Interface edits in a minibinder against a Roadblock/LAMTOR2 domain protein

The target is a Roadblock/LAMTOR2 domain-containing protein from the TACK group of archaea. The site is a mostly helical surface, where methionine, valine and leucine side chains lie among charged residues, with loops alongside.

Target sequence: MLSAEEVKKLDEACDKLVEHPKVRFAGVINDRGNMVAGDIKTGIKLYDTDARRKMRFNELVLEHSMRKEDDEILGSISFIASKREKVLMISIPMGEHLIIISAEPDSSVSEITGLCGKLFGL

Starting binder, 66 residues: MKSVKETMENLLEEYKEYLNPEELEKVQKPLDEFKSAPPSQSSPRWRAAYDFYILIDDVIRENDLR

Folding the sequences together gives this model.
Amino acid sequence: MLSAEEVKKLDEACDKLVEHPKVRFAGVINDRGNMVAGDIKTGIKLYDTDARRKMRFNELVLEHSMRKEDDEILGSISFIASKREKVLMISIPMGEHLIIISAEPDSSVSEITGLCGKLFGL
Amino acid sequence: MKSVKETMENLLEEYKEYLNPEELEKVQKPLDEFKSAPPSQSSPRWRAAYDFYILIDDVIRENDLR
């Protein structure tokens, strides 16, 4: 359970990340797929309903947990990115949480993950 | 991050109230297959985990349409 101060810091980091012109969404989810911090950029159309969005978060949690089984051989995960015609999705592990970012498909993964590292202290 | 087993169990706990007994049996099968698969054979374990996820996703989408 995150403290109110920890949530505030995460919210502030998400807010700064969404200031990037290419970032549509930045949020933090727990290991149950529930969003504990973050916001959506005003005026950006959501692609998913709330139920589908929650299940997409659950899929990301499961994916990270499965890939983490290779950590002894491959080292820890820095991020997972999926680039699609309409969106770039990035998920970054942070303890028991995931930072979830959606961005314009032509965004630079290295620029966004670098910014995320600075903002969340990674 | 929690283990794959814990993640699957948390997902089931989250959604089990939306599952009837037949649906519960269907999702329990790939969870049991995951638990019984040898750790040295990652492909059967990952397939079971994906089957588990797909079955829950299908039920959730079906309930959203009810």

All structures and binding effects are computed rather than measured, and may be mistaken.

At the start, binder helices 1 and 3 cover target M55, V61, L62 and M66, while salt bridges reach target D31, R32, K54 and E69. Each trial edits the working design, the best binder so far, and is compared with it.

1. The F34->M change is predicted to be neutral for binding. In binder helix 2, F34 only grazes target E69, and methionine finds no lasting partner. Exchanging nonpolar side chains at this fringe appears to matter little, and the edit is not kept.

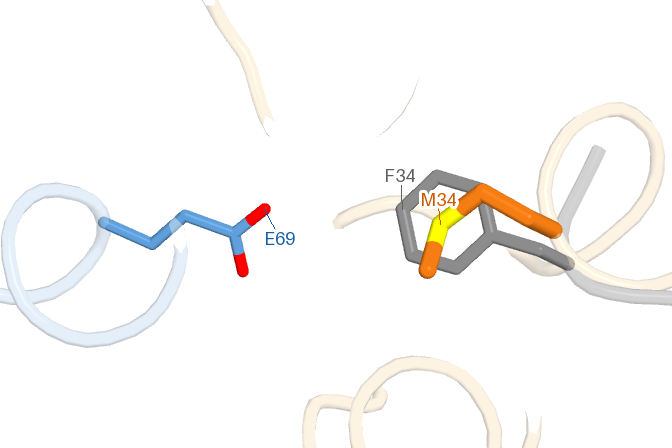
F34->M near target E69, with the old side chain in gray, the new one in orange and target residues in blue. Dashes in these pictures mark polar contacts in a single prediction; the text counts only contacts that most of the models share.

2. The binder is altered by K2->Y. Its predicted grip on the target is thereby loosened. K2, in the binder's N-terminal loop, lies against target D31 and forms a salt bridge with it. Tyrosine lacks the charge for that pairing, a plausible cause, although the variant cannot be placed reliably on the target. K2 stays.

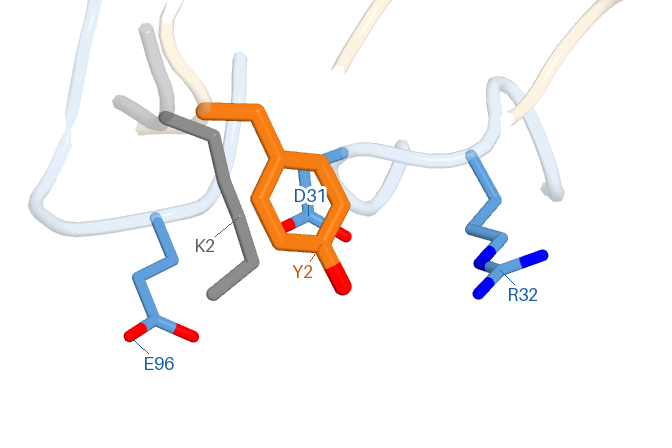
K2->Y beside target D31, R32 and E96.

3. With V4->A, modelled binding holds steady. V4 in binder helix 1 rests against target S65, M66 and E69, and the smaller alanine no longer reaches E69. Binder M8 and A49 gain contact with target L62 and M66, respectively, which may compensate. The working design is unchanged.

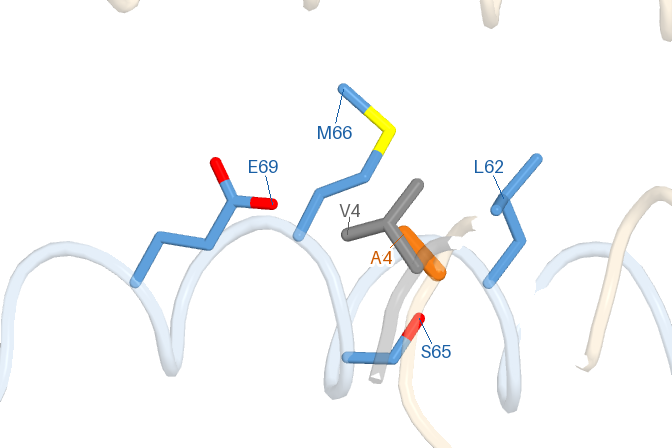
V4->A with target L62, S65, M66 and E69.

4. E14->Y makes predicted binding weaker. E14 in binder helix 1 forms a salt bridge with target K54, which a bulky, neutral ring cannot reproduce. That explanation is an inference, since the variant has no dependable modelled arrangement on the target. The edit is dropped.

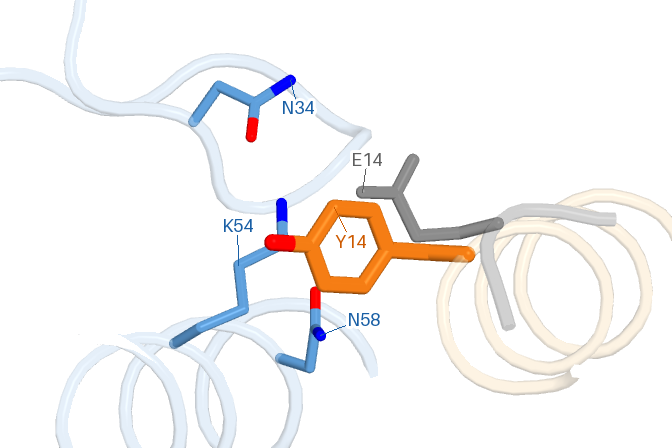
E14->Y near target N34, K54 and N58.

5. The Y15->R + I60->L change is predicted to hurt binding. Binder Y15 in helix 1 and I60 in helix 3 both touch target M55, and Y15 hydrogen-bonds to target N58. Arginine may be unwelcome near nonpolar M55 and positive K54 of the target, but the variant's placement is uncertain and this trial does not separate the edits. Neither is kept.

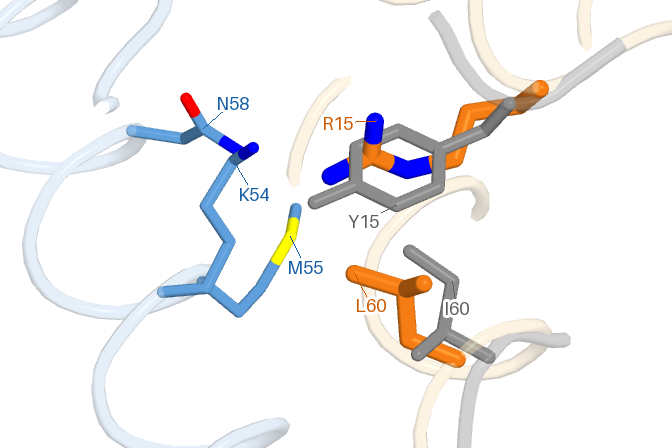
Y15->R + I60->L, with the variant laid onto the earlier design's pose, near target K54, M55 and N58.

6. The binder is altered by T7->V. Its predicted grip is thereby greatly tightened. In helix 1, both side chains sit against target V61 and L62. Valine has nearly the shape of threonine but replaces the hydroxyl with a methyl, so the gain probably comes from no longer burying a polar group against a hydrophobic patch. Elsewhere, binder R61 gains packing with target R52, and binder Y15 loses its hydrogen bond to target N58. This variant becomes the working design.

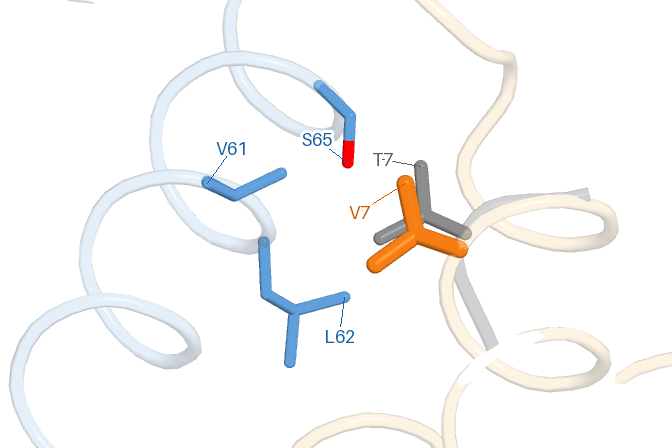
T7->V against target V61, L62 and S65.

7. With D57->L, modelled binding drops sharply. In the working design, D57 of helix 3 touches target M55 and forms a salt bridge with target R52. Leucine keeps only the M55 contact, while binder L11 and I56 lose theirs with that methionine. The missing charge pair and disturbed packing likely outweigh any benefit of added nonpolar surface. D57 stays.

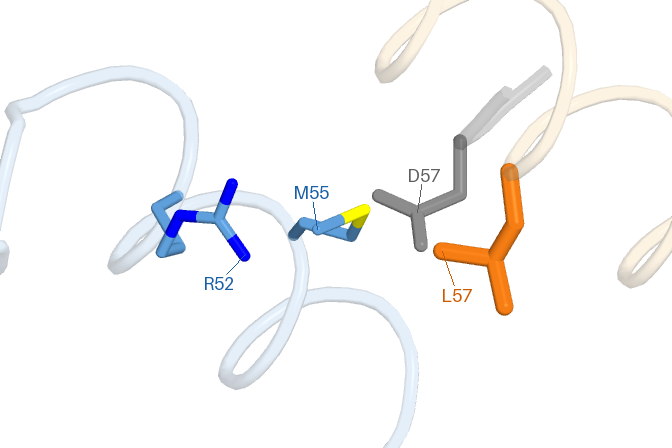
D57->L beside target R52 and M55.

8. I60->L makes predicted binding essentially no different. Either isomer meets target M55 from binder helix 3. This tolerance suggests that Y15->R was the damaging edit in trial 5, although that binder still carried T7. The working design retains I60.

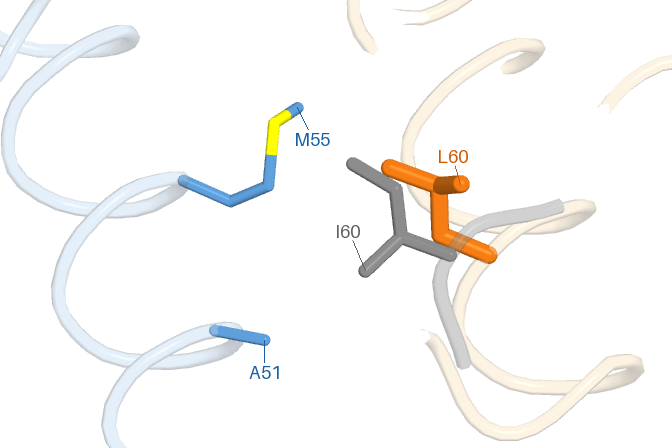
I60->L with target A51 and M55.

9. The E14->D change is predicted to help binding. Where glutamate pairs only with target K54, aspartate lies against target R32 and K54 and forms salt bridges with both. The shorter side chain seems to position the negative charge better, and the result fits the cost of removing that charge in trial 4. Binder Y15 also gains hydrogen bonds to the target backbone at A51 and M55, while binder I60 loses contact with M55. The edit is carried forward.

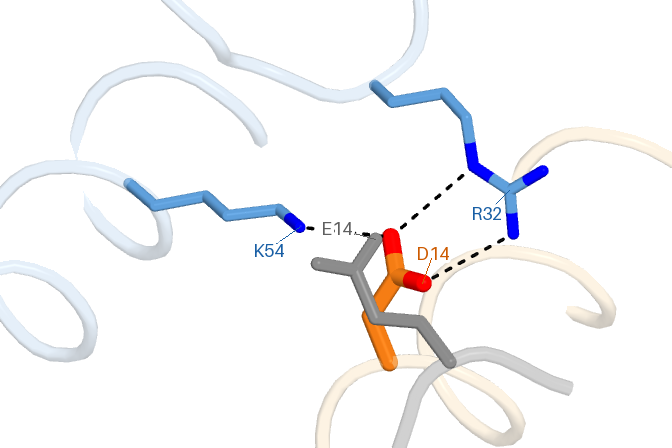
E14->D with target R32 and K54.

10. The binder is altered by A49->R. Its predicted grip is thereby greatly loosened. A49 in binder helix 3 just brushes target L62 and M66. The variant yields no trustworthy placement, but a long, charged side chain probably cannot fit against this nonpolar surface. A light contact need not mean there is room to spare. A49 stays.

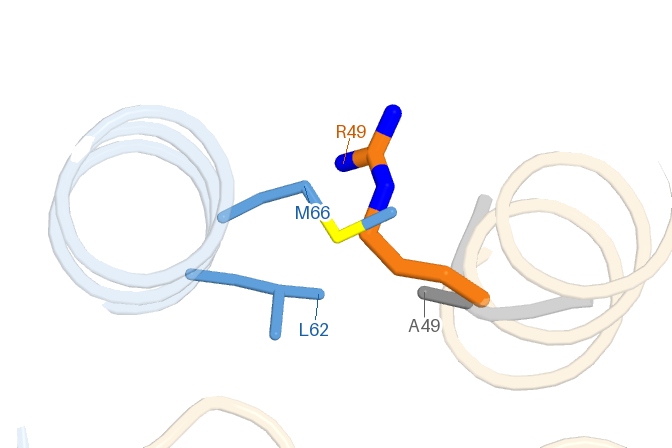
A49->R near target L62 and M66.

11. With Y15->F, modelled binding rises. Phenylalanine preserves the ring's contacts with target A51, K54 and M55 and gives up the hydrogen bonds to the target backbone. Binder I60 also regains contact with target M55. Those hydrogen bonds may not have repaid the cost of taking the hydroxyl out of water. F15 joins the working design.

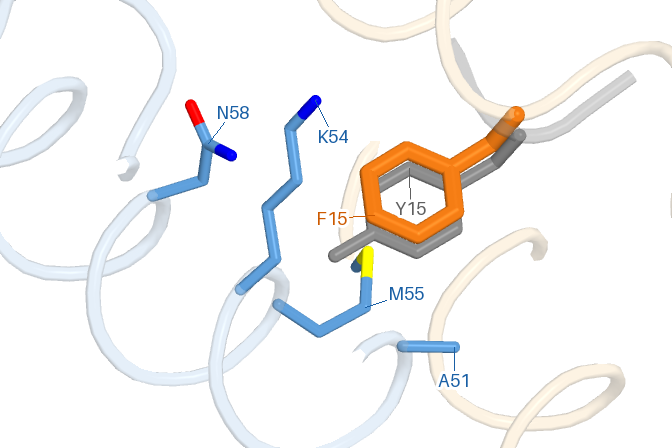
Y15->F among target A51, K54, M55 and N58.

12. D64->E makes predicted binding much the same. Near the end of binder helix 3, D64 forms a salt bridge with target R52 but sits close to the like charge of target D48. Glutamate sheds both interactions, still touches R52 and hydrogen-bonds to target T49. Gains and losses appear to cancel, and D64 is retained.

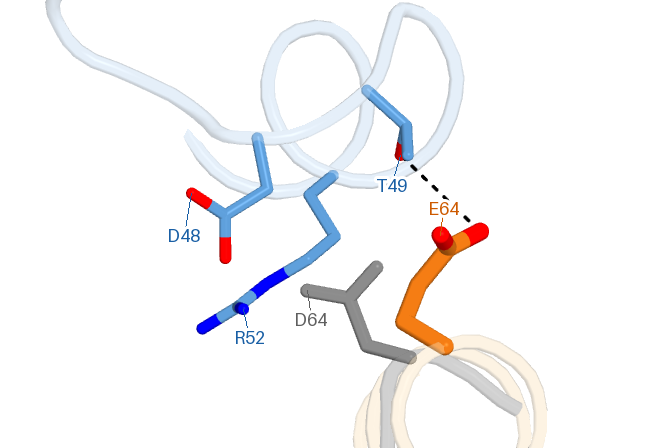
D64->E near target D48, T49 and R52.

13. The M1->Q + V4->R change is predicted to hurt binding badly. Binder M1 nestles against target H64, K68 and L98, whereas glutamine only skims the surface. Binder R4 adds a salt bridge with target E69 and a hydrogen bond to the backbone of target S65. Along helix 1, however, V7 loses target V61 and E13 loses its salt bridge with target R32. The new polar contacts apparently cannot cover the losses, for which either edit could be responsible. Both are dropped.

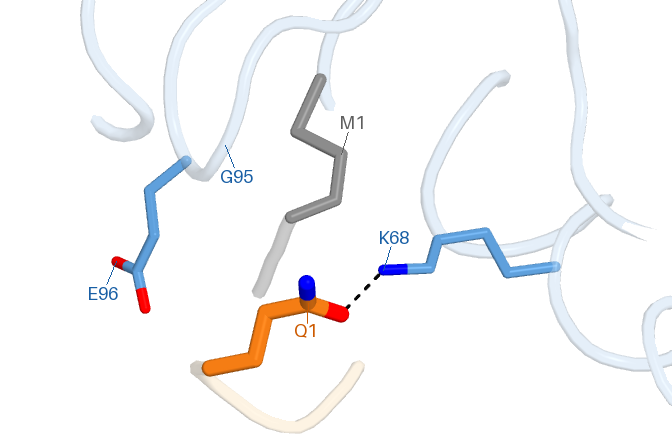
M1->Q, with the old binder laid onto the new pose, near target K68, G95 and E96.

14. The binder is altered by V4->H + W46->L. Its predicted grip is thereby much weakened. Histidine hydrogen-bonds to target S65 and the backbone of target M66. In binder helix 3, W46 covers target M66 and R67 and hydrogen-bonds to target E69, while leucine reaches only M66. Loss of the broad indole ring is a plausible cause, but histidine's added bulk may contribute. Neither edit is kept.

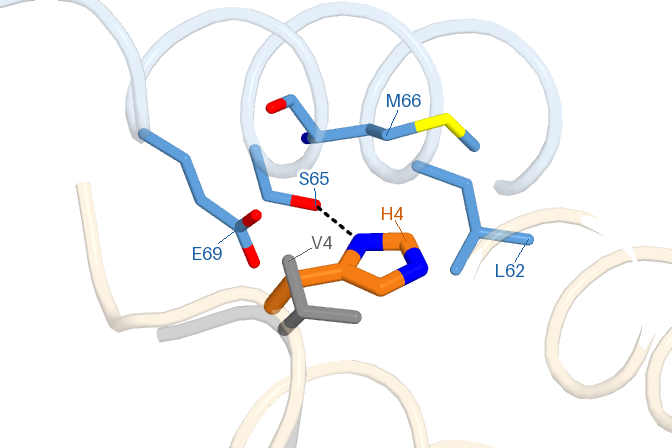
V4->H with target L62, S65, M66 and E69.

15. With L11->N + E13->Y, modelled binding falls steeply. Both positions lie in binder helix 1. Asparagine gains a hydrogen bond to target N58 but gives up leucine's contact with target M55, and tyrosine replaces the salt bridge to target R32 with a glancing touch. Either the lost nonpolar cover or the lost charge pair could account for the fall. The working design is unchanged.

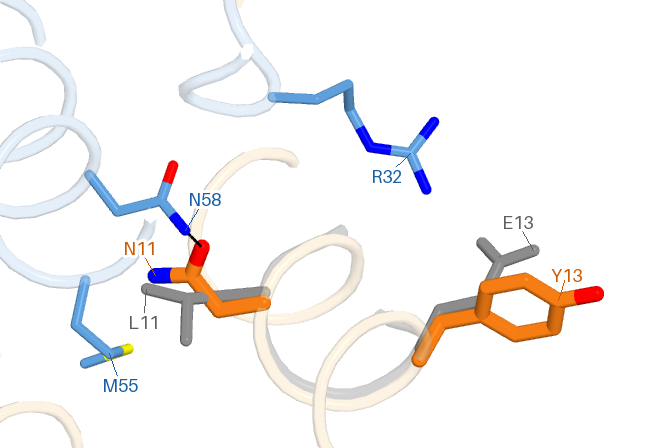
L11->N + E13->Y near target R32, M55 and N58.

16. M8->K makes predicted binding far weaker. M8 in binder helix 1 scarcely reaches target L62, and lysine makes no persistent contact, so the contacts do not explain so large an effect. Methionine may help hold the binder's own helices together, a role that a charged residue would fill poorly. M8 stays.

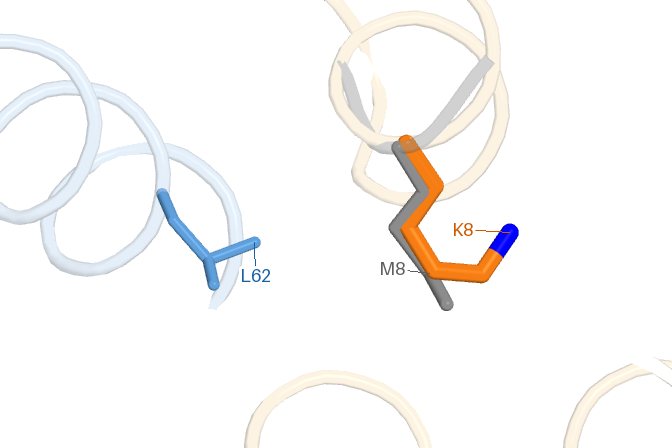
M8->K near target L62.

17. The V4->P + S42->K change is predicted to help binding. Proline, at the start of binder helix 1 where its rigid ring is readily accommodated, keeps valine's contacts with target S65 and M66 and adds E69. In binder helix 3, S42 has no regular partner, whereas lysine forms a salt bridge with target D70. Binder M8 and F34 also settle against target L62 and M66, respectively. The benefit cannot be assigned to either edit alone, and both are kept.

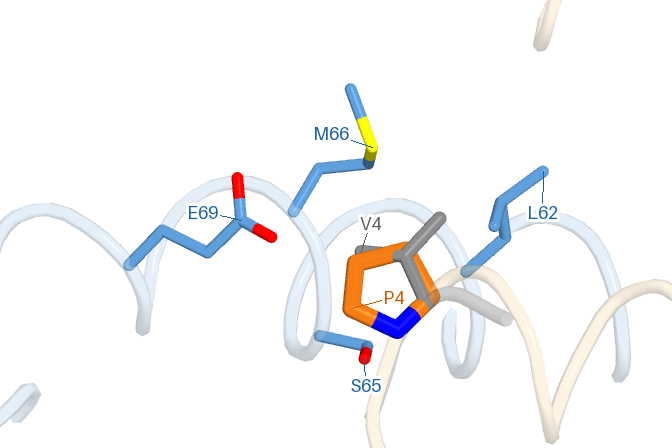
V4->P with target L62, S65, M66 and E69.

The best design overall carries V4->P + T7->V + E14->D + Y15->F + S42->K. It is predicted to bind far better than the starting binder, and its interface is modelled with confidence.

Final binder: MKSPKEVMENLLEDFKEYLNPEELEKVQKPLDEFKSAPPSQKSPRWRAAYDFYILIDDVIRENDLR

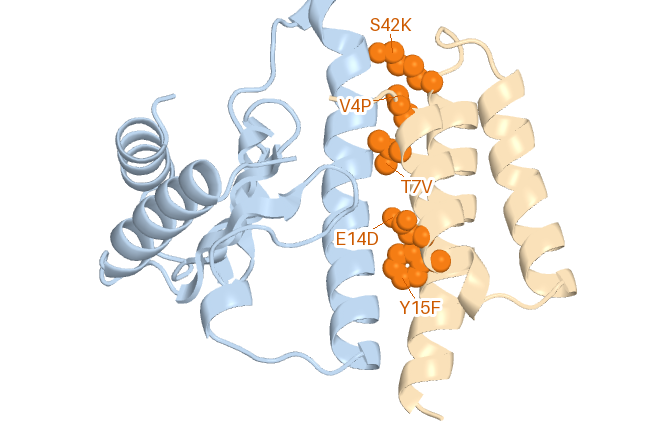
The final complex, with the target in pale blue, the binder in pale orange and side chains that differ from the start as orange spheres.

The predictions favor a binder that covers the target's M55, V61, L62 and M66 with closely fitting, mostly nonpolar side chains. The clearest evidence comes from binder positions 7 and 15, where valine and phenylalanine outperform their hydroxyl-bearing counterparts. Binder L11, Y53, I56 and I60 also gather around target M55, with leucine an acceptable substitute at 60. Near target L62 and M66, the predictions favor methionine at binder position 8 and a small residue at 49. Binder M1, L11, W46 and a compact residue at 4 appear worth keeping, though that evidence comes mainly from paired edits.

Around this core, the predictions favor complementary charges: binder D14 between target R32 and K54, binder K2 at target D31, and binder D57 near target R52, although that last salt bridge is absent from the final model. Paired edits also suggest value in binder E13 at target R32 and binder K42 at target D70. The changes to avoid are replacing these charges with bulky neutral residues, placing long positive side chains at binder positions 8, 49 and probably 15, and trading nonpolar packing for new polar contacts.